The target is a bacterial acylphosphatase: MKAFHAFIEGEVQGVGFRYATLGRARLLGIQGWVRNTQDDEVEVWAQGEEGALASFLEWLHRGPVYAEVRNVRCTWREPRGDYSSFEIAF

The starting binder is a nanobody (VHH): EVQLVESGGGVVQPGGSLRLSCAASGFTIGTANMYWYRQAAGIERELIASIYKDGDLQYVKSVKGRFTISRDNSENTMYLQMNSLRAEDTGLYYCAKFNNGSPIKFGLETDDLMYWGQGTLVTVSS

This is the structural model for those sequences.
Amino acid sequence: MKAFHAFIEGEVQGVGFRYATLGRARLLGIQGWVRNTQDDEVEVWAQGEEGALASFLEWLHRGPVYAEVRNVRCTWREPRGDYSSFEIAF
Amino acid sequence: EVQLVESGGGVVQPGGSLRLSCAASGFTIGTANMYWYRQAAGIERELIASIYKDGDLQYVKSVKGRFTISRDNSENTMYLQMNSLRAEDTGLYYCAKFNNGSPIKFGLETDDLMYWGQGTLVTVSS
């Protein structure tokens, strides 16, 4: 069990990014959350298997078809809390 | 061992063209997602173009229509054709690939999880 905390920069709000992230996380068995920030970024907390998290992080550099990802700032962290699912947070 | 070596940078006038190369070794380039980043002075590296292993391409708006990413699997090399260059395109250009084989340690950041070349400098000035 590993975790990461990421901020996705670019044209990433209003393009279905959070919804696509939820779908991808479910496919990979990842727990945590995704939200829009006030700085026009998308913020992700992700917990799961190391290989699944690596795959998920790579996907975050791509995003859904209408997103324009210009940078992903990611830091690997200790897992925190007991997340049972992946959710969109507000 | 994975290595990426960029070349093809130089000095060019506005409106000019350059072709950058990213020679790969230690893996087959067509089996990986590959990325071009650029870094202007005083700014963090920014992703500008991607070529995915499924053949799909992605560009940021500032380069879309002017830059073309491609690869040649027989030469194990990725390219960035840059046309209609502008002063704001000045910077160091890096190719990159995810390092999928390294153990993950707490405190690592995205840049630590990628293989990077050393960069090739592009200067657009009159």
């Amino acid at each position: 069990m590993k975790a990461f905390h990421a901020f996705i920069e670019g044209e990433v709000q209003g393009v279905g990014f959070r919804y696509a992230t939820l779908g991808r996380a479910r496919l990979l068995g990842i727990q945590g959350w995704v939200r829009n920030t006030q700085d026009d970024e998308v913020e992700v907390w992700a917990q799961g298997e190391e290989g699944a998290l690596a795959s998920f992080l790579e996907w975050l550099h791509r995003g859904p078809v209408y997103a324009e990802v210009r940078n992903v700032r990611c830091t690997w962290r200790e897992p925190r809390g007991d997340y049972s699912s992946f959710e969109i947070a507000f | 061992e994975v290595q990426l070596v960029e070349s093809g940078g130089g000095v060019v006038q506005p409106g000019g063209s350059l072709r950058l190369s990213c020679a790969a070794s230690g893996f087959t380039i067509g089996t990986a997602n590959m990325y071009w980043y650029r870094q202007a002075a005083g700014i963090e590296r920014e992703l500008i173009a991607s070529i995915y292993k499924d053949g799909d391409l992605q560009y940021v708006k500032s380069v879309k229509g002017r830059f073309t990413i491609s690869r040649d699997n027989s030469e194990n090399t990725m390219y960035l054709q840059m046309n209609s260059l502008r002063a704001e395109d000045t910077g160091l250009y890096y190719c990159a690939k995810f390092n999928n084989g390294s153990p993950i340690k707490f405190g690592l950041e995205t840049d630590d999880l990628m293989y990077w070349g050393q960069g090739t400098l592009v200067t657009v000035s009159s």

Residues are numbered sequentially along each chain, not by an antibody scheme. All structures here are computed, and every change in binding is a prediction rather than a measurement.

The site covers a helix of the target that carries E50, A54, E58, H61 and R62, the loop that follows it, and a strand running from E68 to R77, with K2, E9 and E11 nearby. In the starting model, the binder's CDR1 meets the helix, and CDR2 sits where the helix turns into the loop. The long CDR3 reaches both the helix and the far end of the strand, while framework residues lie against target E68 and R70.

Each trial makes one substitution in the template, meaning the best design so far, and is judged against it. The first template is the starting binder.

## Trial 1: D54->G

With D54->G in CDR2, the nanobody is predicted to bind more weakly. In the template, binder D54 forms a salt bridge with target R62. Glycine has no side chain to offer the arginine and also makes the backbone more flexible. Either could matter, but the variant cannot be placed reliably on the target, so the cause is uncertain. D54 stays.

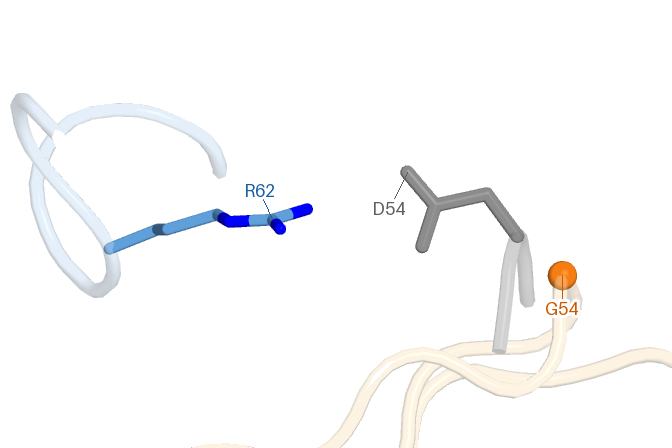
The substitution D54->G beside target R62, with the old side chain in gray, the new residue in orange and the target in blue. The close-ups each come from a single predicted structure, whose polar contacts are dashed; a bond that most other predictions lack is treated as absent in the text.

## Trial 2: Y52->D

The substitution Y52->D, also in CDR2, gives a variant predicted to bind far more weakly. Binder Y52 rests against target R62, and an aromatic ring is a good partner for the flat, charged end of an arginine. Aspartate has a complementary charge, yet no dependable model of the complex emerges. It probably fails to replace the ring's broad surface, and it may crowd negative charge beside binder D54 and D56. The template keeps Y52.

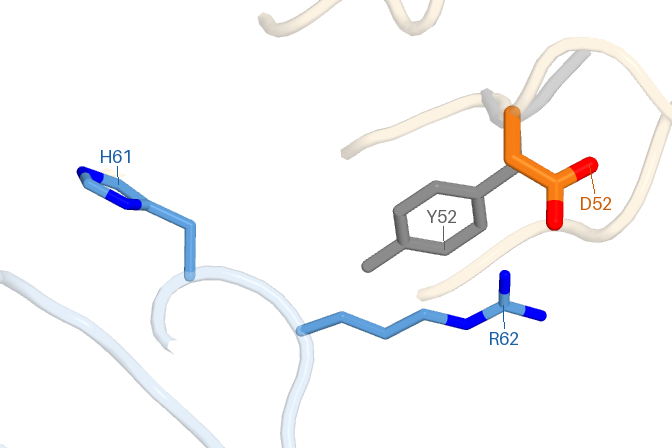
Y52->D laid onto the template's pose, with target H61 and R62.

## Trial 3: Q58->R

After Q58->R in CDR2, the design is predicted to bind more tightly. Binder Q58 hydrogen bonds to the backbone of target A67. The arginine instead bonds to the backbone of target R62, G63 and P64, where the helix ends.

Carbonyl oxygens exposed at the end of a helix suit a positively charged hydrogen bond donor. That benefit appears to outweigh the cost of bringing a like charge close to target R62. The variant becomes the template.

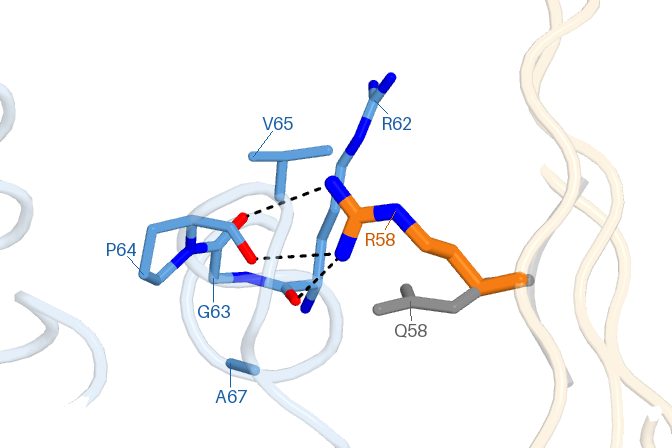
Q58->R with target R62, G63, P64, V65 and A67.

## Trial 4: N33->R

In CDR1, N33->R yields a nanobody predicted to bind far more weakly. Binder N33 donates a hydrogen bond to target E58 on the helix. Arginine could in principle pair with that glutamate, but it is much longer than asparagine, and target R62 is close by. Crowding and repulsion are both plausible, though there is no trustworthy structure of the variant to confirm them. N33 is retained.

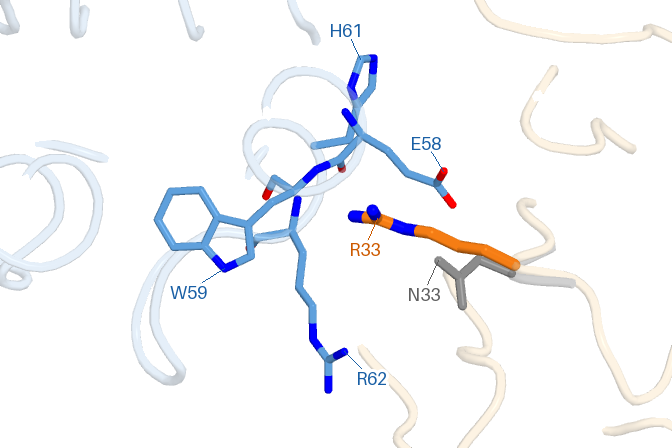
N33->R superimposed on the template's pose, with target E58, W59, H61 and R62.

## Trial 5: F98->R

The CDR3 variant F98->R is predicted to bind much more weakly than the template. The ring of binder F98 lies against target E58 and H61, covering part of the helix surface. With arginine, the binding geometry becomes uncertain. A likely reading is that this spot needs a flat, nonpolar surface, and that a possible charge pair with E58 cannot make up for losing it. F98 remains.

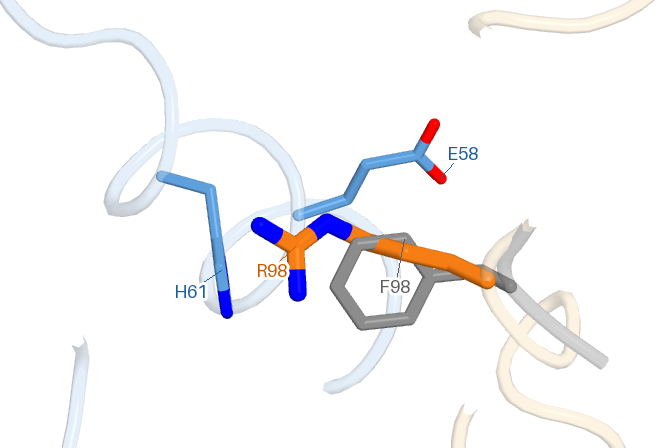
F98->R placed on the template's pose, beside target E58 and H61.

## Trial 6: N33->Y

Back in CDR1, the N33->Y variant is predicted to bind far more weakly. The substitution removes the asparagine that bonds to target E58, and no convincing arrangement of the complex results. Tyrosine is neutral and can also donate a hydrogen bond, so charge alone cannot explain both results at this position. What tyrosine shares with arginine is bulk, which suggests that there is room only for a short side chain. The template is unchanged.

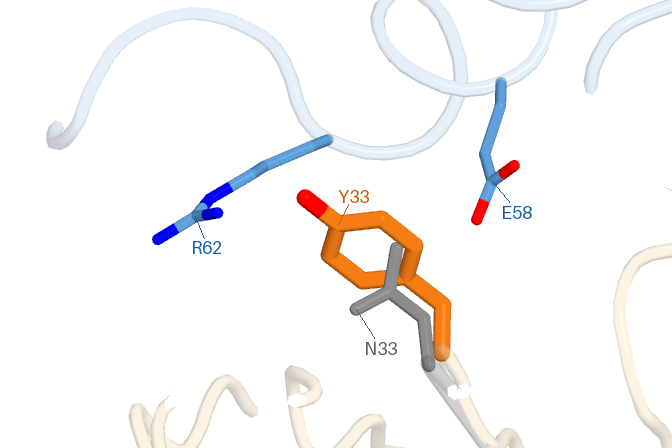
N33->Y overlaid on the template's pose, with target E58 and R62.

## Trial 7: D56->Q

With D56->Q in CDR2, the binder is predicted to bind much more weakly. In the template, binder D56 both presses against target R62 and forms a salt bridge with it. Glutamine is still polar, but it is longer and uncharged. The variant has no reliable placement, so the loss of the charge pair is an inferred cause. D56 is kept.

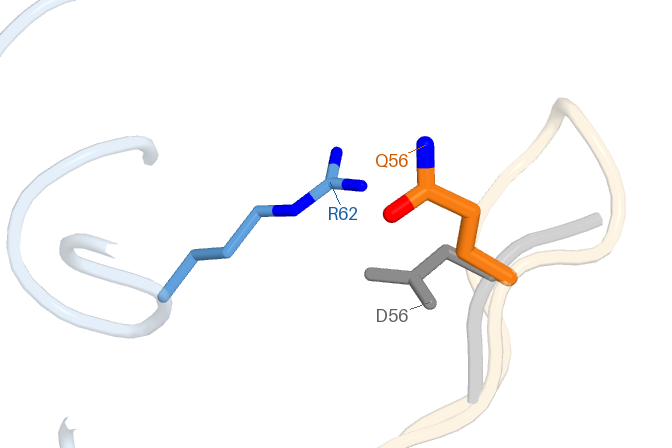
D56->Q laid onto the template's pose, next to target R62.

## Trial 8: E109->T

The substitution E109->T in CDR3 produces a design predicted to bind more tightly. Binder E109 only grazes target C74 and T75, and threonine merely brushes C74, so the contacts do not explain the gain.

The neighboring binder residues G107, L108 and T110 make backbone hydrogen bonds with the target strand. Threonine favors an extended backbone and might steady this stretch, but that is conjecture. T109 joins R58 in the template.

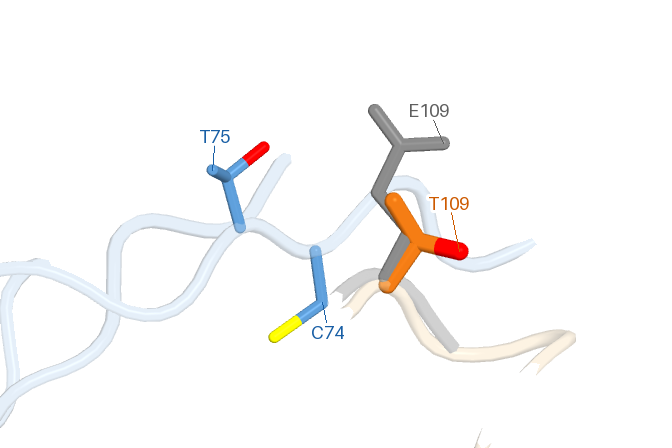
E109->T alongside target C74 and T75.

## Trial 9: Y52->Q

When CDR2 carries Y52->Q, the nanobody is predicted to bind more weakly. Glutamine hardly reaches target R62, against which the tyrosine lies. The salt bridge from binder D54 to R62 also disappears, as does the packing of binder R58 on target V65 and of binder V60 on target R70.

Binder N33 and Y35 gain contacts with target E58, and binder R58 leans on R62, but these evidently do not compensate. Together with Y52->D, this suggests that the ring itself matters, perhaps by holding R62 in place for its acidic partners. Y52 stays.

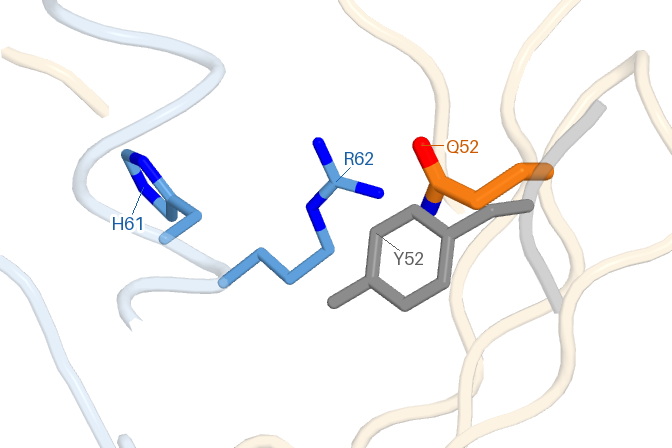
Y52->Q with target H61 and R62.

## Trial 10: D56->E

The CDR2 variant D56->E is predicted to bind about as tightly as the template. Glutamate preserves both the packing and the salt bridge with target R62, and binder R58 picks up some packing against the same residue.

Glutamate and glutamine are nearly the same size, yet only the charged one is tolerated here. The comparison points to negative charge as the requirement, with some freedom in length. With no clear gain, the template keeps D56.

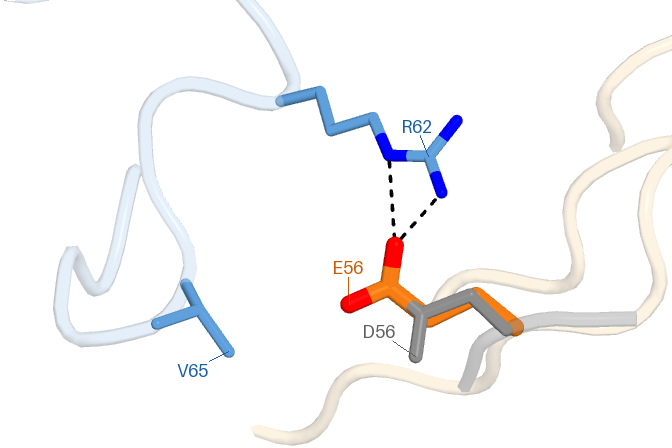
D56->E near target R62 and V65.

## Trial 11: Y35->G

After Y35->G in CDR1, the design is predicted to bind far more weakly. Binder Y35 makes only glancing contact with target E58, which is too little to explain so large an effect, and the variant gives no dependable complex to inspect. The tyrosine may support the nanobody's own structure, for instance by propping up CDR3, whereas glycine would leave a cavity. Y35 is retained.

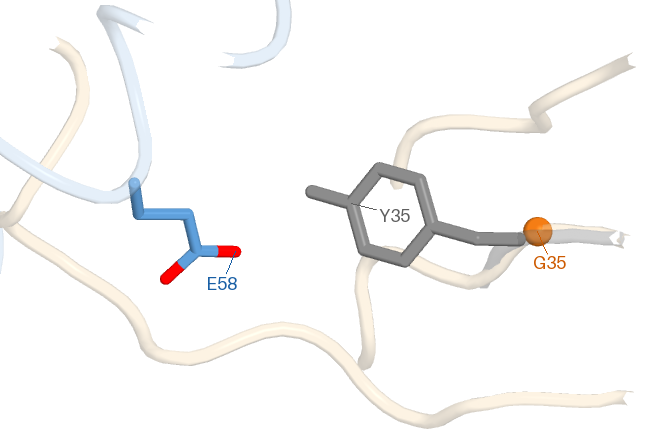
Y35->G superimposed on the template's pose, with target E58.

## Trial 12: F106->H

In CDR3, F106->H leaves predicted binding essentially unchanged. Binder F106 lies against target R77 and E78 at the end of the strand, and histidine keeps the contact with R77 alone. Elsewhere, binder K61 gains a salt bridge with target E11 relative to the template and loses its packing on target E68. A smaller, more polar ring seems to be adequate at this edge of the site. It brings no advantage, so F106 remains.

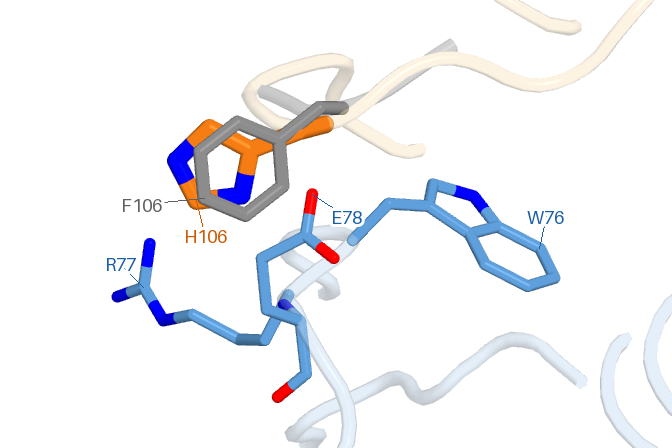
F106->H with target W76, R77 and E78.

## Trial 13: R58->Y

The substitution R58->Y in CDR2 gives a nanobody predicted to bind much more weakly. In the template, binder R58 hydrogen bonds to the backbone of target R62, G63 and P64 and rests on V65. How the tyrosine variant would sit is unclear. Arginine and the original glutamine are both flexible donors that reach target backbone, and a rigid ring probably cannot follow either path. R58 stays in the template.

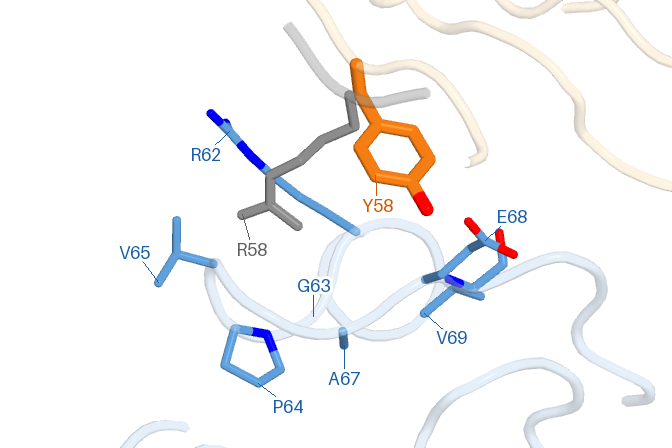
R58->Y with target R62, G63, P64, V65, A67, E68 and V69.

## Trial 14: N100->P

With N100->P in CDR3, the design is predicted to bind about as well as before. Binder N100 only skims target E58, and proline has no lasting contact with the target.

The nanobody does shift, however. Binder R58 gains packing on target R62, binder F98 meets target L57, and binder L108 adds a backbone hydrogen bond with target C74. Meanwhile, framework residues L47 and V60 lose their hold on target R70. These changes appear to cancel, and the substitution is not carried forward.

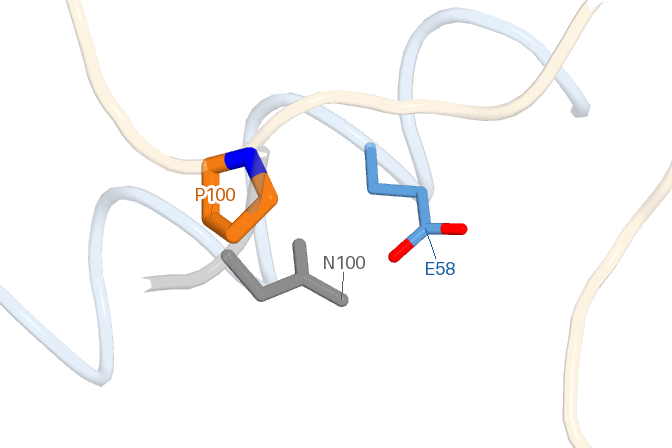
N100->P near target E58.

## Trial 15: D54->Y

The D54->Y variant, changed in CDR2, is predicted to bind more weakly. The salt bridge to target R62 is gone, and tyrosine finds no stable partner in its place. A hydrogen bond from binder Y35 to target E58 and a salt bridge from binder K61 to target E11 appear, without making up the difference. Since tiny glycine and bulky tyrosine both fall short, the missing negative charge is the simplest explanation. D54 is kept.

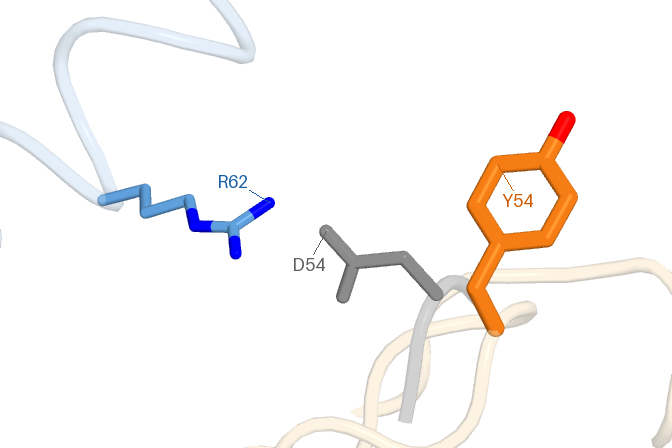
D54->Y beside target R62.

## Trial 16: N100->F

With N100->F in CDR3, the nanobody is predicted to bind far more tightly. Where asparagine scarcely meets target E58, phenylalanine settles against target A54, one helical turn away. The only loss elsewhere is the packing of binder K61 on target E68.

Alanine's small side chain leaves room for a ring to lie close to the helix, and burying that nonpolar patch plausibly accounts for the gain. This also fits the neutral result for proline, which does not reach the patch. F100 enters the template.

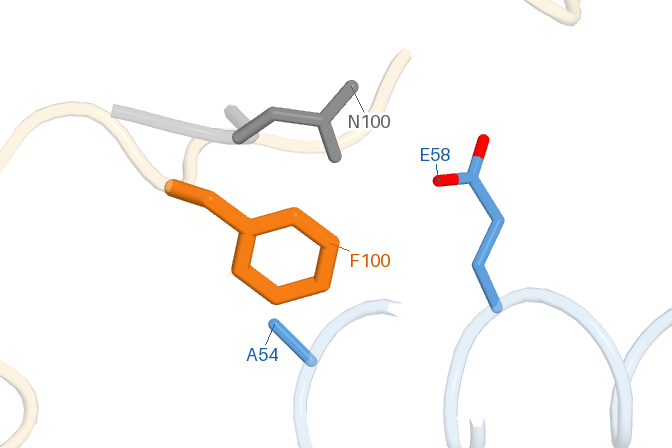
N100->F with target A54 and E58.

## The final design

The best design of the series combines Q58->R, E109->T and N100->F. It is predicted to bind far more tightly than the starting nanobody, and its interface is modelled with confidence.

Its sequence is: EVQLVESGGGVVQPGGSLRLSCAASGFTIGTANMYWYRQAAGIERELIASIYKDGDLRYVKSVKGRFTISRDNSENTMYLQMNSLRAEDTGLYYCAKFNFGSPIKFGLTTDDLMYWGQGTLVTVSS

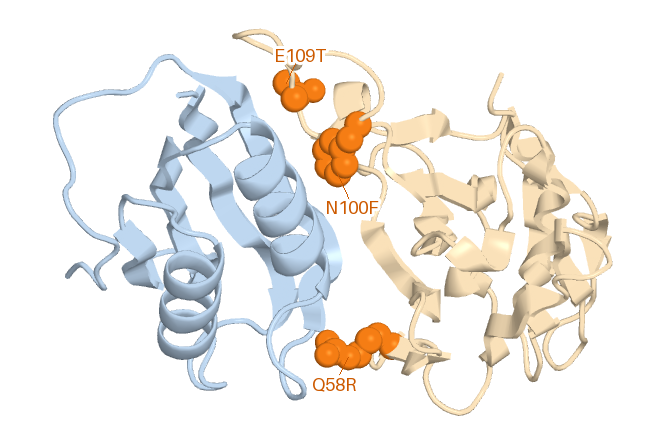
The whole final complex, with the target in pale blue, the binder in pale orange and the side chains that differ from the start as orange spheres.

## What this target wants from a binder

The predictions favor a CDR2 that surrounds target R62, with an aromatic ring at binder position 52 and negative charges at 54 and 56. Either aspartate or glutamate serves at 56. At binder position 58, arginine does best of the residues tried, donating hydrogen bonds to the backbone at the end of the target helix.

Along the helix face, the models prefer aromatic side chains from CDR3, with F98 over target E58 and H61 and F100 on target A54. In CDR1 they favor a short hydrogen bond donor at 33 and the tyrosine at 35, despite its slight contact with the target.

The target strand is held largely through its backbone, by binder L47, G107, L108 and T110, while binder I104 and L113 lie against target W76. These positions are not varied, so their side chain preferences remain open. Nearby in the binder, threonine is preferred to glutamate at 109, and either phenylalanine or histidine fits at 106.

The predictions argue against removing the acids or the ring around target R62, placing bulky residues at binder position 33, and using glycine at 35, tyrosine at 58 or arginine at 98. In particular, a nearby opposite charge on the target is not enough reason to replace a well-packed ring or a short polar side chain with a charged one.